The surface that this minibinder covers on bacterial lactoylglutathione lyase is built from a strand, a loop rich in proline and glycine, and parts of the neighbouring helices. It offers aromatic rings and exposed backbone, with charged side chains around them.

Target sequence: MKIKHLSLSTKHPERCATLLAALTEGEAKPFPSPTMDRAWLCVWNEAENSLIEFIPDDYALCYGEHAATYVRQPAPVAFNAAHVMLETTQSIEALACIADQHGLVHRFRPRFGGPLYEVWLDEALLIEFWSPEIQAYAAKL

Starting binder: SKKEEKFFEELKELVINGKLDKEKLKAIFKKHGLPDDDEYIERLFFNLELFIKIYGKDKDDKFYKEAAEFIKDFIADYDPDLYDEFFN

Structure prediction before any mutation:
């Protein structure tokens, strides 16, 4: 079982897509939709459907009559817990450098289940990284 | 506390001298009555070794403070009653 793509909700779709593209050597581009504006993508491989969709937080997904449809809704006032961990070839040093250039919150997070590297694309949107340093130590377990 | 200070001073000596390994980490935890299960020690050592590799270039006061805090968090997460007995 493999995840090909997913969607994350944000107040700042273009900014988040641009930041993630910088962190991961991806491409930020508009997400075309007939029922939603202001959505963006970070793409690594379009043919393999390897991408993240950044959805404006004032849209919700509905099952629709014939296909999933985006509908306008009031933006939530609370944060949510949705986040993702990405395996990357980017070193922790490279991630930290880019995060510093953009003033992002970032840190190494120790954990019993295995450490990870946190980068916050804004105050509410966490991307966790399974970087080469972590992969190398995890292979020794 | 005096017990806490001694525990971290022994760990600090191993880190300063580049001598930290899993067996020495286990021995210090066992000596002080802290969790010494092999899987727990292996997981703690894995995290600590990587933390040292990432941040240990200068080994200043901030480095040791942050290392101490995450070690305390590991103990608290594994055995909160033992944490309270040892650090309080």
């Amino acid at each position: 079982m493999k995840i090909k793509h997913l969607s994350l909700s944000t107040k700042h779709p273009e900014r988040c897509a641009t930041l993630l593209a910088a962190l991961t050597e991806g491409e930020a581009k508009p997400f075309p939709s007939p029922t939603m504006d202001r959505a963006w993508l970070c793409v690594w491989n379009e043919a393999e459907n390897s991408l993240i969709e950044f959805i404006p937080d004032d849209y919700a997904l509905c099952y629709g009559e014939h296909a999933a449809t985006y509908v306008r809704q009031p933006a939530p006032v609370a944060f949510n817990a949705a986040h993702v961990m990405l395996e990357t070839t980017q070193s922790i040093e490279a991630l930290a450098c880019i995060a510093d250039q953009h003033g992002l919150v970032h840190r190494f997070r120790p954990r019993f289940g295995g450490p990870l590297y946190e980068v916050w694309l804004d105050e509410a949107l966490l991307i966790e990284f399974w970087s080469p340093e972590i992969q190398a130590y995890a292979a020794k377990l | 506390s005096k017990k806490e200070e001694k525990f971290f001073e022994e760990l600090k000596e191993l880190v300063i001298n580049g001598k930290l390994d899993k067996e020495k980490l286990k021995a210090i935890f066992k000596k002080h009555g802290l969790p010494d299960d092999d899987e727990y020690i292996e997981r703690l050592f894995f995290n600590l070794e990587l933390f040292i590799k990432i941040y240990g270039k200068d080994k200043d006061d901030k480095f040791y403070k942050e290392a101490a805090e995450f070690i305390k968090d590991f103990i608290a997460d594994y055995d909160p009653d033992l944490y309270d007995e040892f650090f309080n």

All structures and outcomes below are predictions from models, and none has been checked by experiment. Each step alters the current lead, the best design so far. Residues numbered above 88 always belong to the target, and all others named here belong to the binder.

## Step 1: F46R and F70M

In the binder's third helix, F46 rests against target P115, Y137 and A138, while F70 in the fourth helix touches P110. With F46R and F70M, computed binding drops sharply, and no reliable complex emerges. Placing a charge on a largely nonpolar patch may be costly, though either change could be responsible.

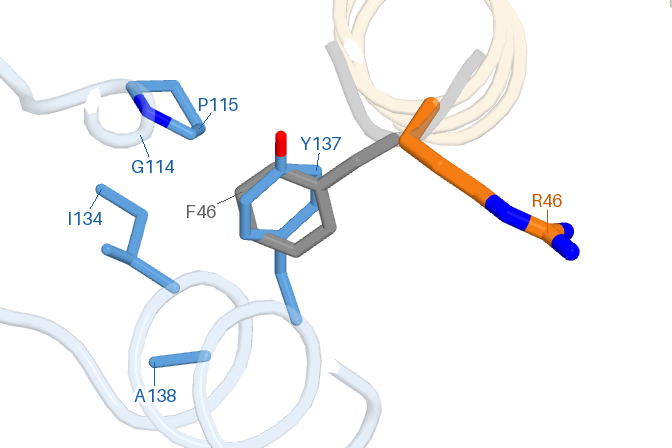
F46R near target P115, Y137 and A138, with the old side chain gray, the new one orange and target residues blue. Each close-up shows one of several predicted models, with close polar atoms joined by dashes; only those that persist from model to model count as bonds in the text.

## Step 2: Y55W

Y55, in the third helix, lies against target F108 and hydrogen-bonds to its backbone. Y55W scores below the starting design. Tryptophan touches I92 but gives up both interactions with F108, suggesting that the larger ring fits poorly there.

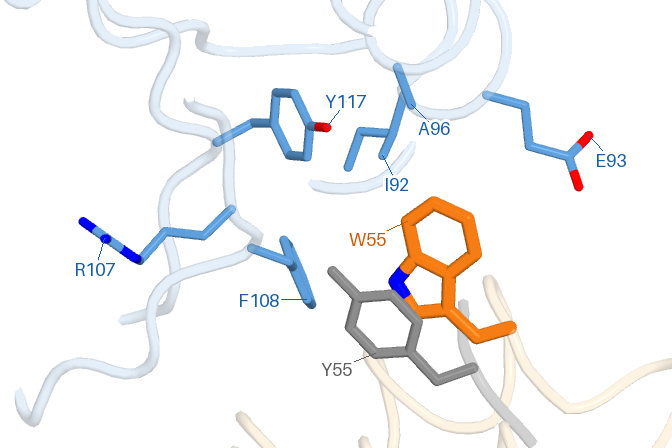
Y55W beside target I92, F108 and Y117.

## Step 3: E39Y and E42V

Early in the third helix, E39 touches target F112 and E42 touches L141. E39Y with E42V sends computed binding far down. The model finds no convincing placement, so there are no contacts to explain the loss.

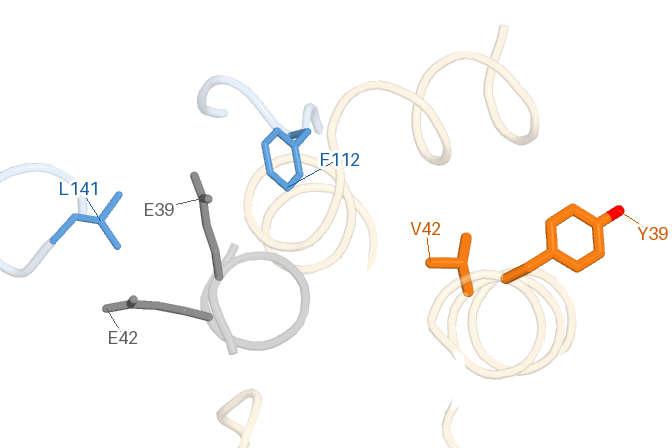
E39Y and E42V, overlaid on the earlier pose, near target F112 and L141.

## Step 4: F46W

F46W alone enlarges the ring that meets target P115, Y137 and A138. Computed binding goes down. Tryptophan keeps Y137 but trades the other partners for K140 and L141, perhaps because it is too broad for the original space.

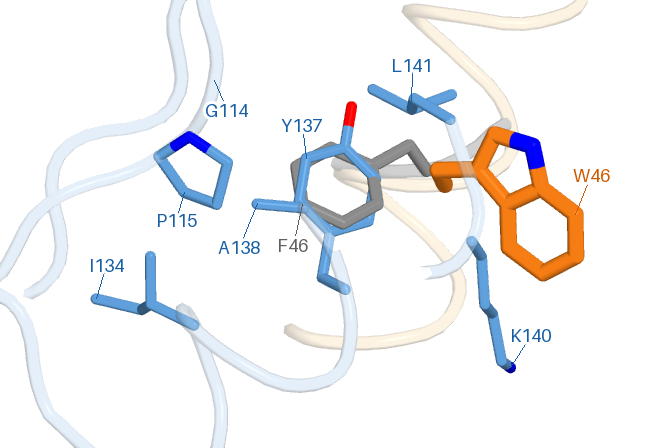
F46W among target P115, Y137, A138, K140 and L141.

## Step 5: N47Q

N47, midway along the third helix, touches target P110 and P115 and hydrogen-bonds to the backbone of R111. N47Q scores above the start and becomes the current lead.

Glutamine retains these interactions, reaches G114 and Y137, and adds a hydrogen bond to Y137. Its extra methylene probably lets the amide link the target's loop and helix. Elsewhere, binder E49 forms a salt bridge with K140 and binder D73 with R109, while F46 leaves P115.

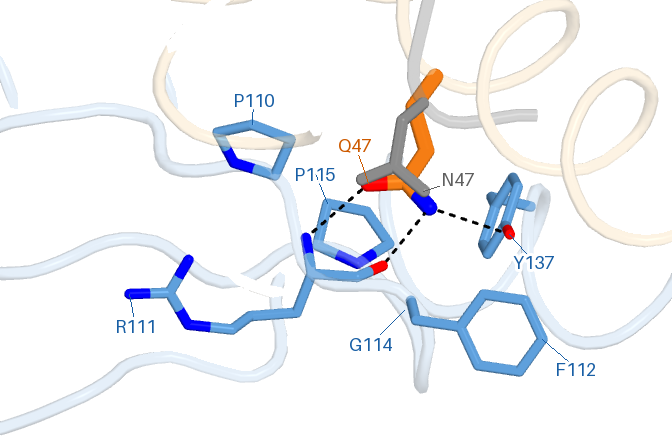
N47Q amid target P110, R111, G114, P115 and Y137.

## Step 6: E49W and F74L

E49W replaces the acid paired with target K140, and F74L shrinks a fourth-helix ring lying across P110, R111 and F112. The variant scores far below the current lead and has no dependable pose. Losing the charge pair, the ring or both could account for this.

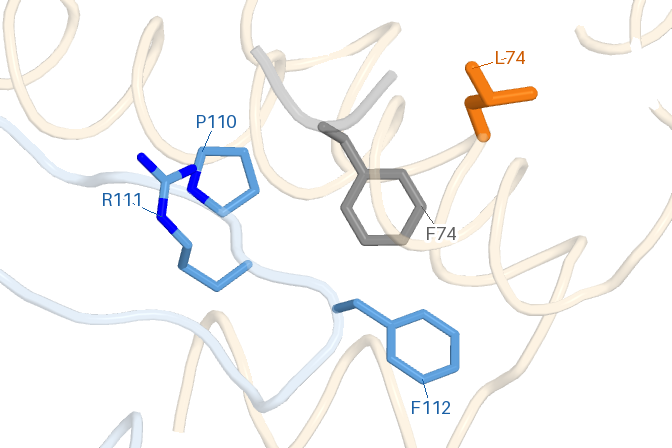
F74L, overlaid on the earlier pose, beside target P110, R111 and F112.

## Step 7: D21T and K24S

D21T falls in a binder loop and K24S in the second helix, where neither original residue makes lasting contact with the target. Computed binding is essentially unchanged. The replacements also stay clear of the interface, and they are not kept.

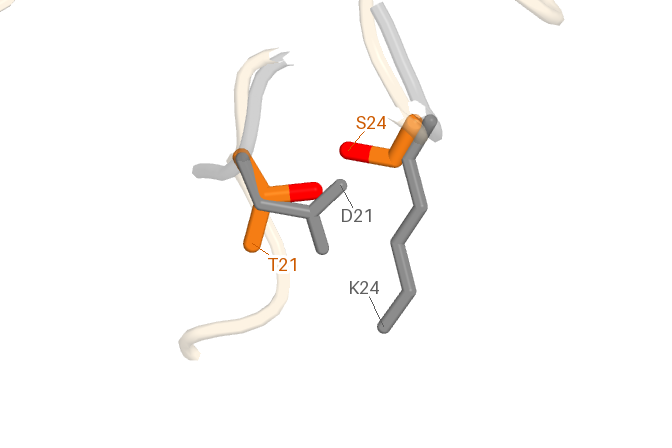
D21T and K24S, with no target residue near enough to draw.

## Step 8: E49Q

E49Q removes the charge that pairs with target K140 while preserving the side chain's shape. It scores level with the current lead, which stays. Glutamine only grazes K140, so this salt bridge appears to contribute little.

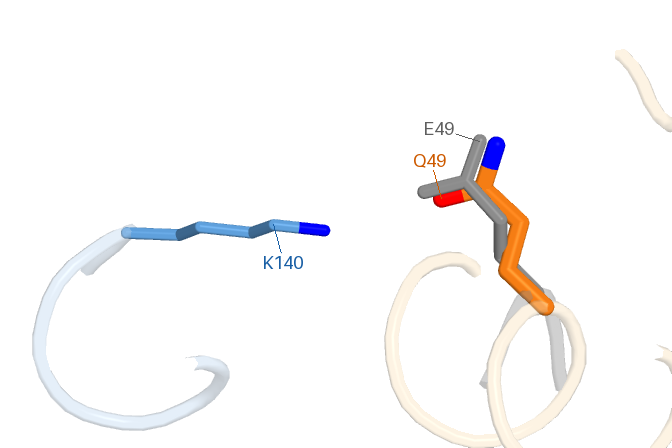
E49Q next to target K140.

## Step 9: Y55H and D73E

In the current lead, Y55 touches target F108 without its earlier hydrogen bond. D73, in the fourth helix, touches P110 and pairs with R109 and R111. Y55H with D73E lowers computed binding. Glutamate keeps both salt bridges, whereas histidine scarcely reaches F108. The smaller, more polar ring is the likelier cause, although the changes are not separated.

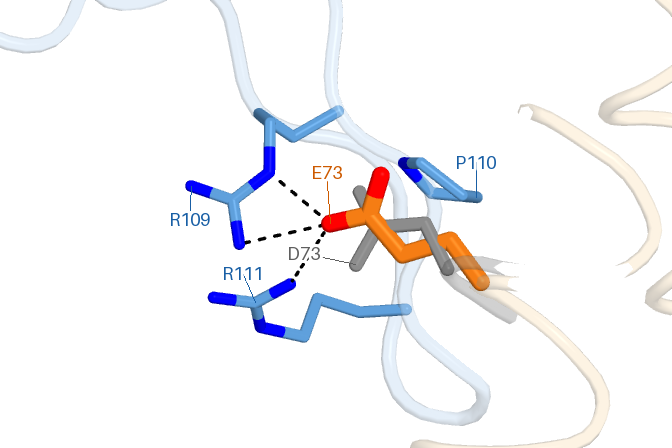
D73E facing target R109, P110 and R111.

## Step 10: R43H

R43, in the third helix, lies along target F112 and hydrogen-bonds to its backbone. R43H scores below the current lead. Histidine bonds instead to Y137 and the backbone of G113, but binder D73 and D77 lose salt bridges to R109 and R111, respectively. The new bonds may come at the expense of the fit along the loop.

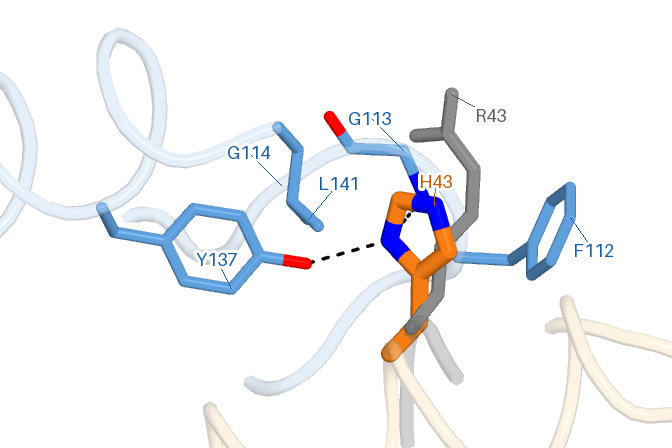
R43H near target F112, G113, Y137 and L141.

## Step 11: L50R

L50, in the third helix, sits against target F108 and E133. With L50R, computed binding falls steeply. Arginine gains a salt bridge to E93, yet binder Q47 loses P110, G114 and its hydrogen bond to Y137. A long, charged side chain here seems to disturb more valuable interactions nearby.

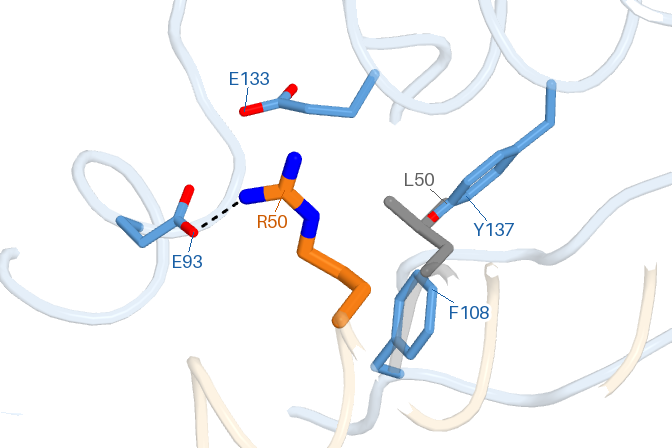
L50R among target E93, F108, E133 and Y137.

## Step 12: F46W and I54T

F46 now touches target Y137 and K140, and I54, further along the same helix, touches I92 and F108. F46W with I54T scores below the current lead. Tryptophan retains only Y137 and threonine only I92. Since F46W was unfavourable alone in step 4, the cost of threonine is uncertain.

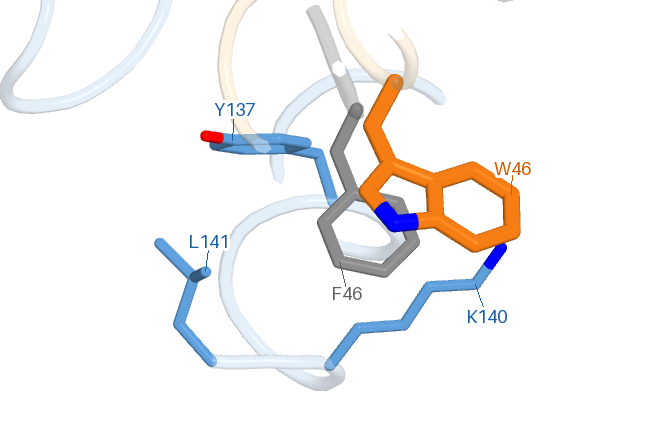
F46W beside target Y137, K140 and L141.

## Step 13: Q47Y

Q47Y puts an aromatic ring in place of the amide that bonds to target R111 and Y137. Computed binding goes down heavily, leaving no trustworthy arrangement of the chains. Tyrosine is probably too bulky and rigid for the space against the loop.

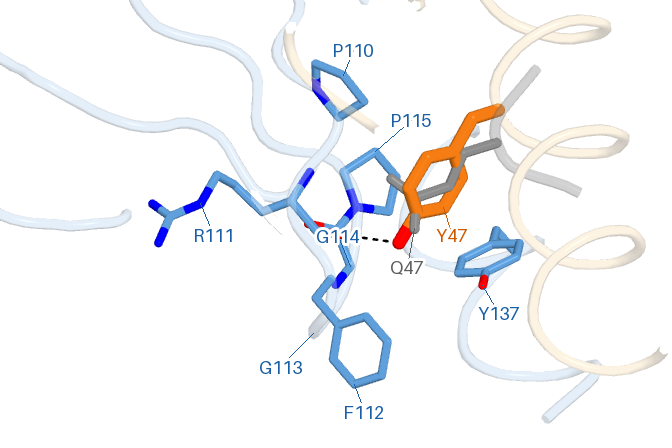
Q47Y with target residues P110 to P115 and Y137.

## Step 14: L50F and Y78H

L50F enlarges the residue against target F108 and E133, while Y78H alters a fourth-helix ring touching F112. The pair scores below the current lead. Both positions keep their partners and F50 adds Y137, but Q47 loses G114 and the salt bridges to K140 and R109 disappear. Crowding at position 50 is one possible explanation.

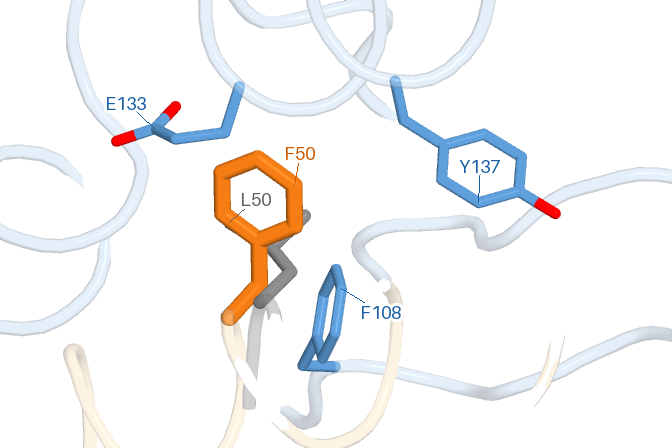
L50F against target F108, E133 and Y137.

## Step 15: R43W and D73K

R43W replaces the arginine bonded to the backbone of target F112, and D73K reverses the charge facing R109 and R111. Computed binding plunges, and the binder has no well-defined position. Lysine would be expected to repel those arginines, though tryptophan's bulk may also matter.

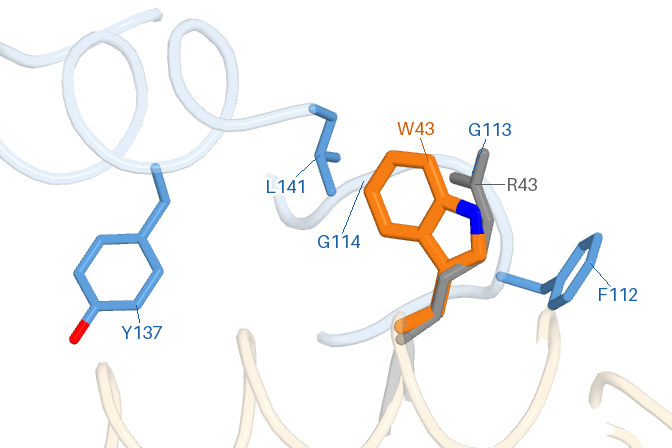
R43W near target F112, G113, Y137 and L141.

## Step 16: E39Y and R43I

E39Y and R43I change two residues that touch target F112. Computed binding goes down. Both replacements still meet F112, and isoleucine adds L141, but its side chain cannot make arginine's hydrogen bond. As in step 10, replacing R43 accompanies weaker contact with the loop, although E39Y may share the blame.

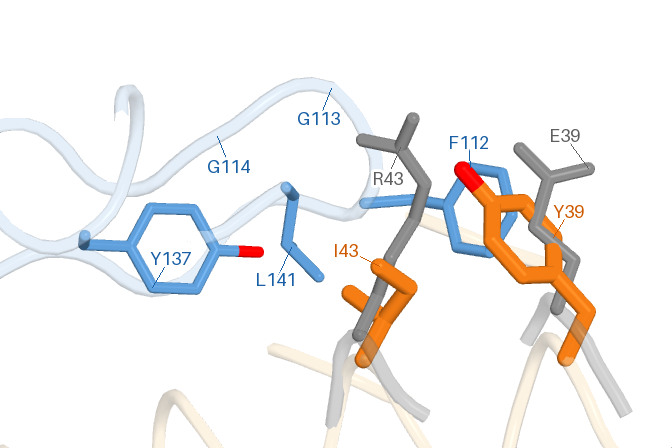
R43I and E39Y around target F112 and L141.

## Step 17: Q47L and I54M

Q47L removes the amide bonded to target R111 and Y137, and I54M alters the side chain on I92 and F108. This design scores far below the current lead. Leucine still touches the loop but makes neither hydrogen bond, methionine loses F108, and the binder shifts. The amide may help fix the binder's position, though this pair cannot establish that.

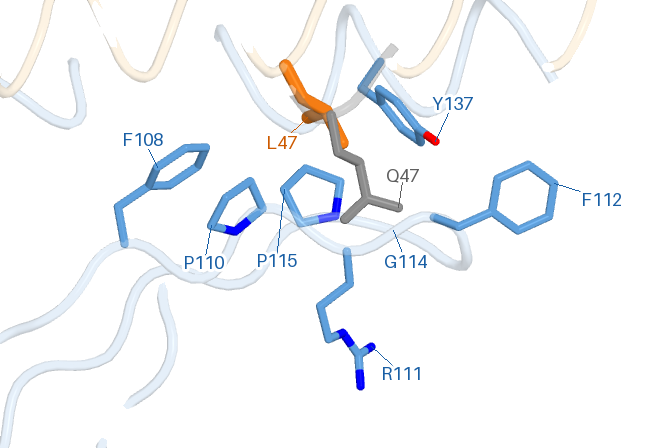
Q47L beside target P110, R111, P115 and Y137.

## Step 18: F74M

F74M replaces the ring spanning target P110, R111 and F112 with a flexible chain. Computed binding declines. Methionine misses F112, and binder Q47 loses P110 and G114, suggesting that the flat ring helps seat the whole loop.

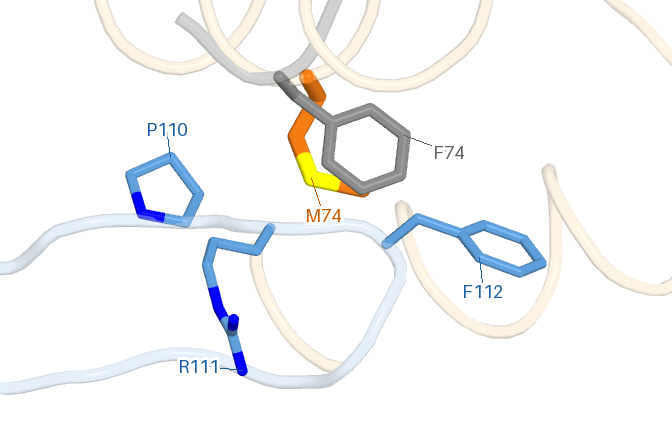
F74M against target P110, R111 and F112.

## Step 19: D36T and Y55F

D36T alters a binder loop residue with no lasting target contact, while Y55F removes the hydroxyl from the ring on target F108. Computed binding goes up, and both changes are kept.

T36 remains off the interface. F55 touches I92 as well as F108, and binder I54 gains E133. Phenylalanine plausibly suits this nonpolar patch by being smaller than tryptophan and less polar than tyrosine or histidine, though a contribution from D36T cannot be excluded.

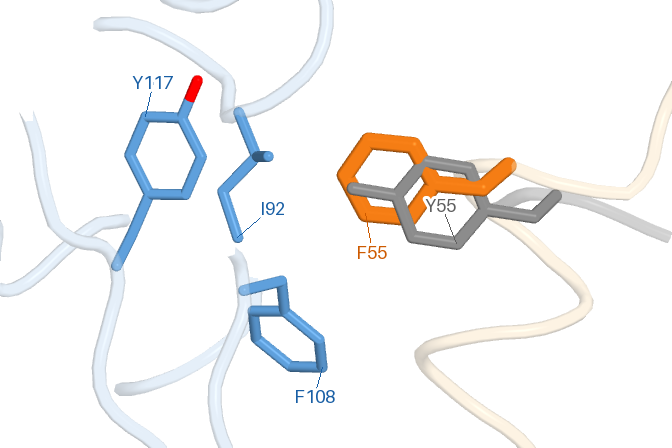
Y55F among target I92, F108 and Y117.

## What the predictions favor

The best design combines D36T, N47Q and Y55F. It scores far above the start, and its interface is modelled with confidence.

Final binder: SKKEEKFFEELKELVINGKLDKEKLKAIFKKHGLPTDDEYIERLFFQLELFIKIFGKDKDDKFYKEAAEFIKDFIADYDPDLYDEFFN

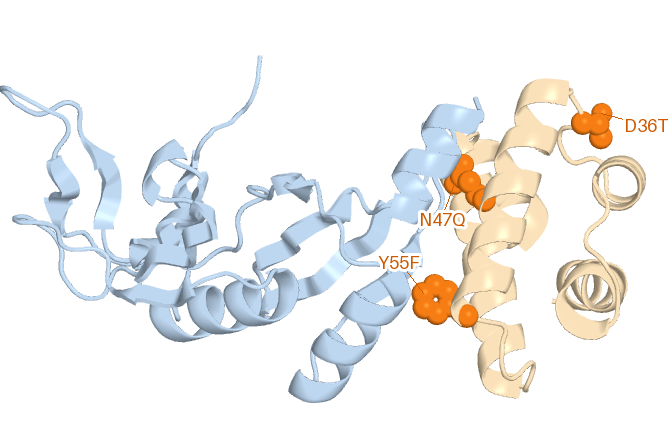
The final complex, with the target pale blue, the binder pale orange and side chains that differ from the start as orange spheres.

Along the target's P110 to P115 loop, the predictions favor polar side chains that reach the backbone: glutamine at binder position 47, which also bonds to Y137, and arginine at 43. Phenylalanine at 74 covers the loop, while acidic residues at 73 and 77 complement R109 and R111.

Around target I92 and F108, the preference appears to be for nonpolar side chains of moderate size, namely L50, F51, I54 and F55, with F46 against nearby Y137. The charge at 49 and the distant positions 21 and 24 seem to matter little.

The models discourage tryptophan at 46 or 55, tyrosine at 47, arginine at 50 and, less certainly, a positive charge at 73. An added salt bridge or hydrogen bond is not expected to help if it loosens the binder's hold on the loop.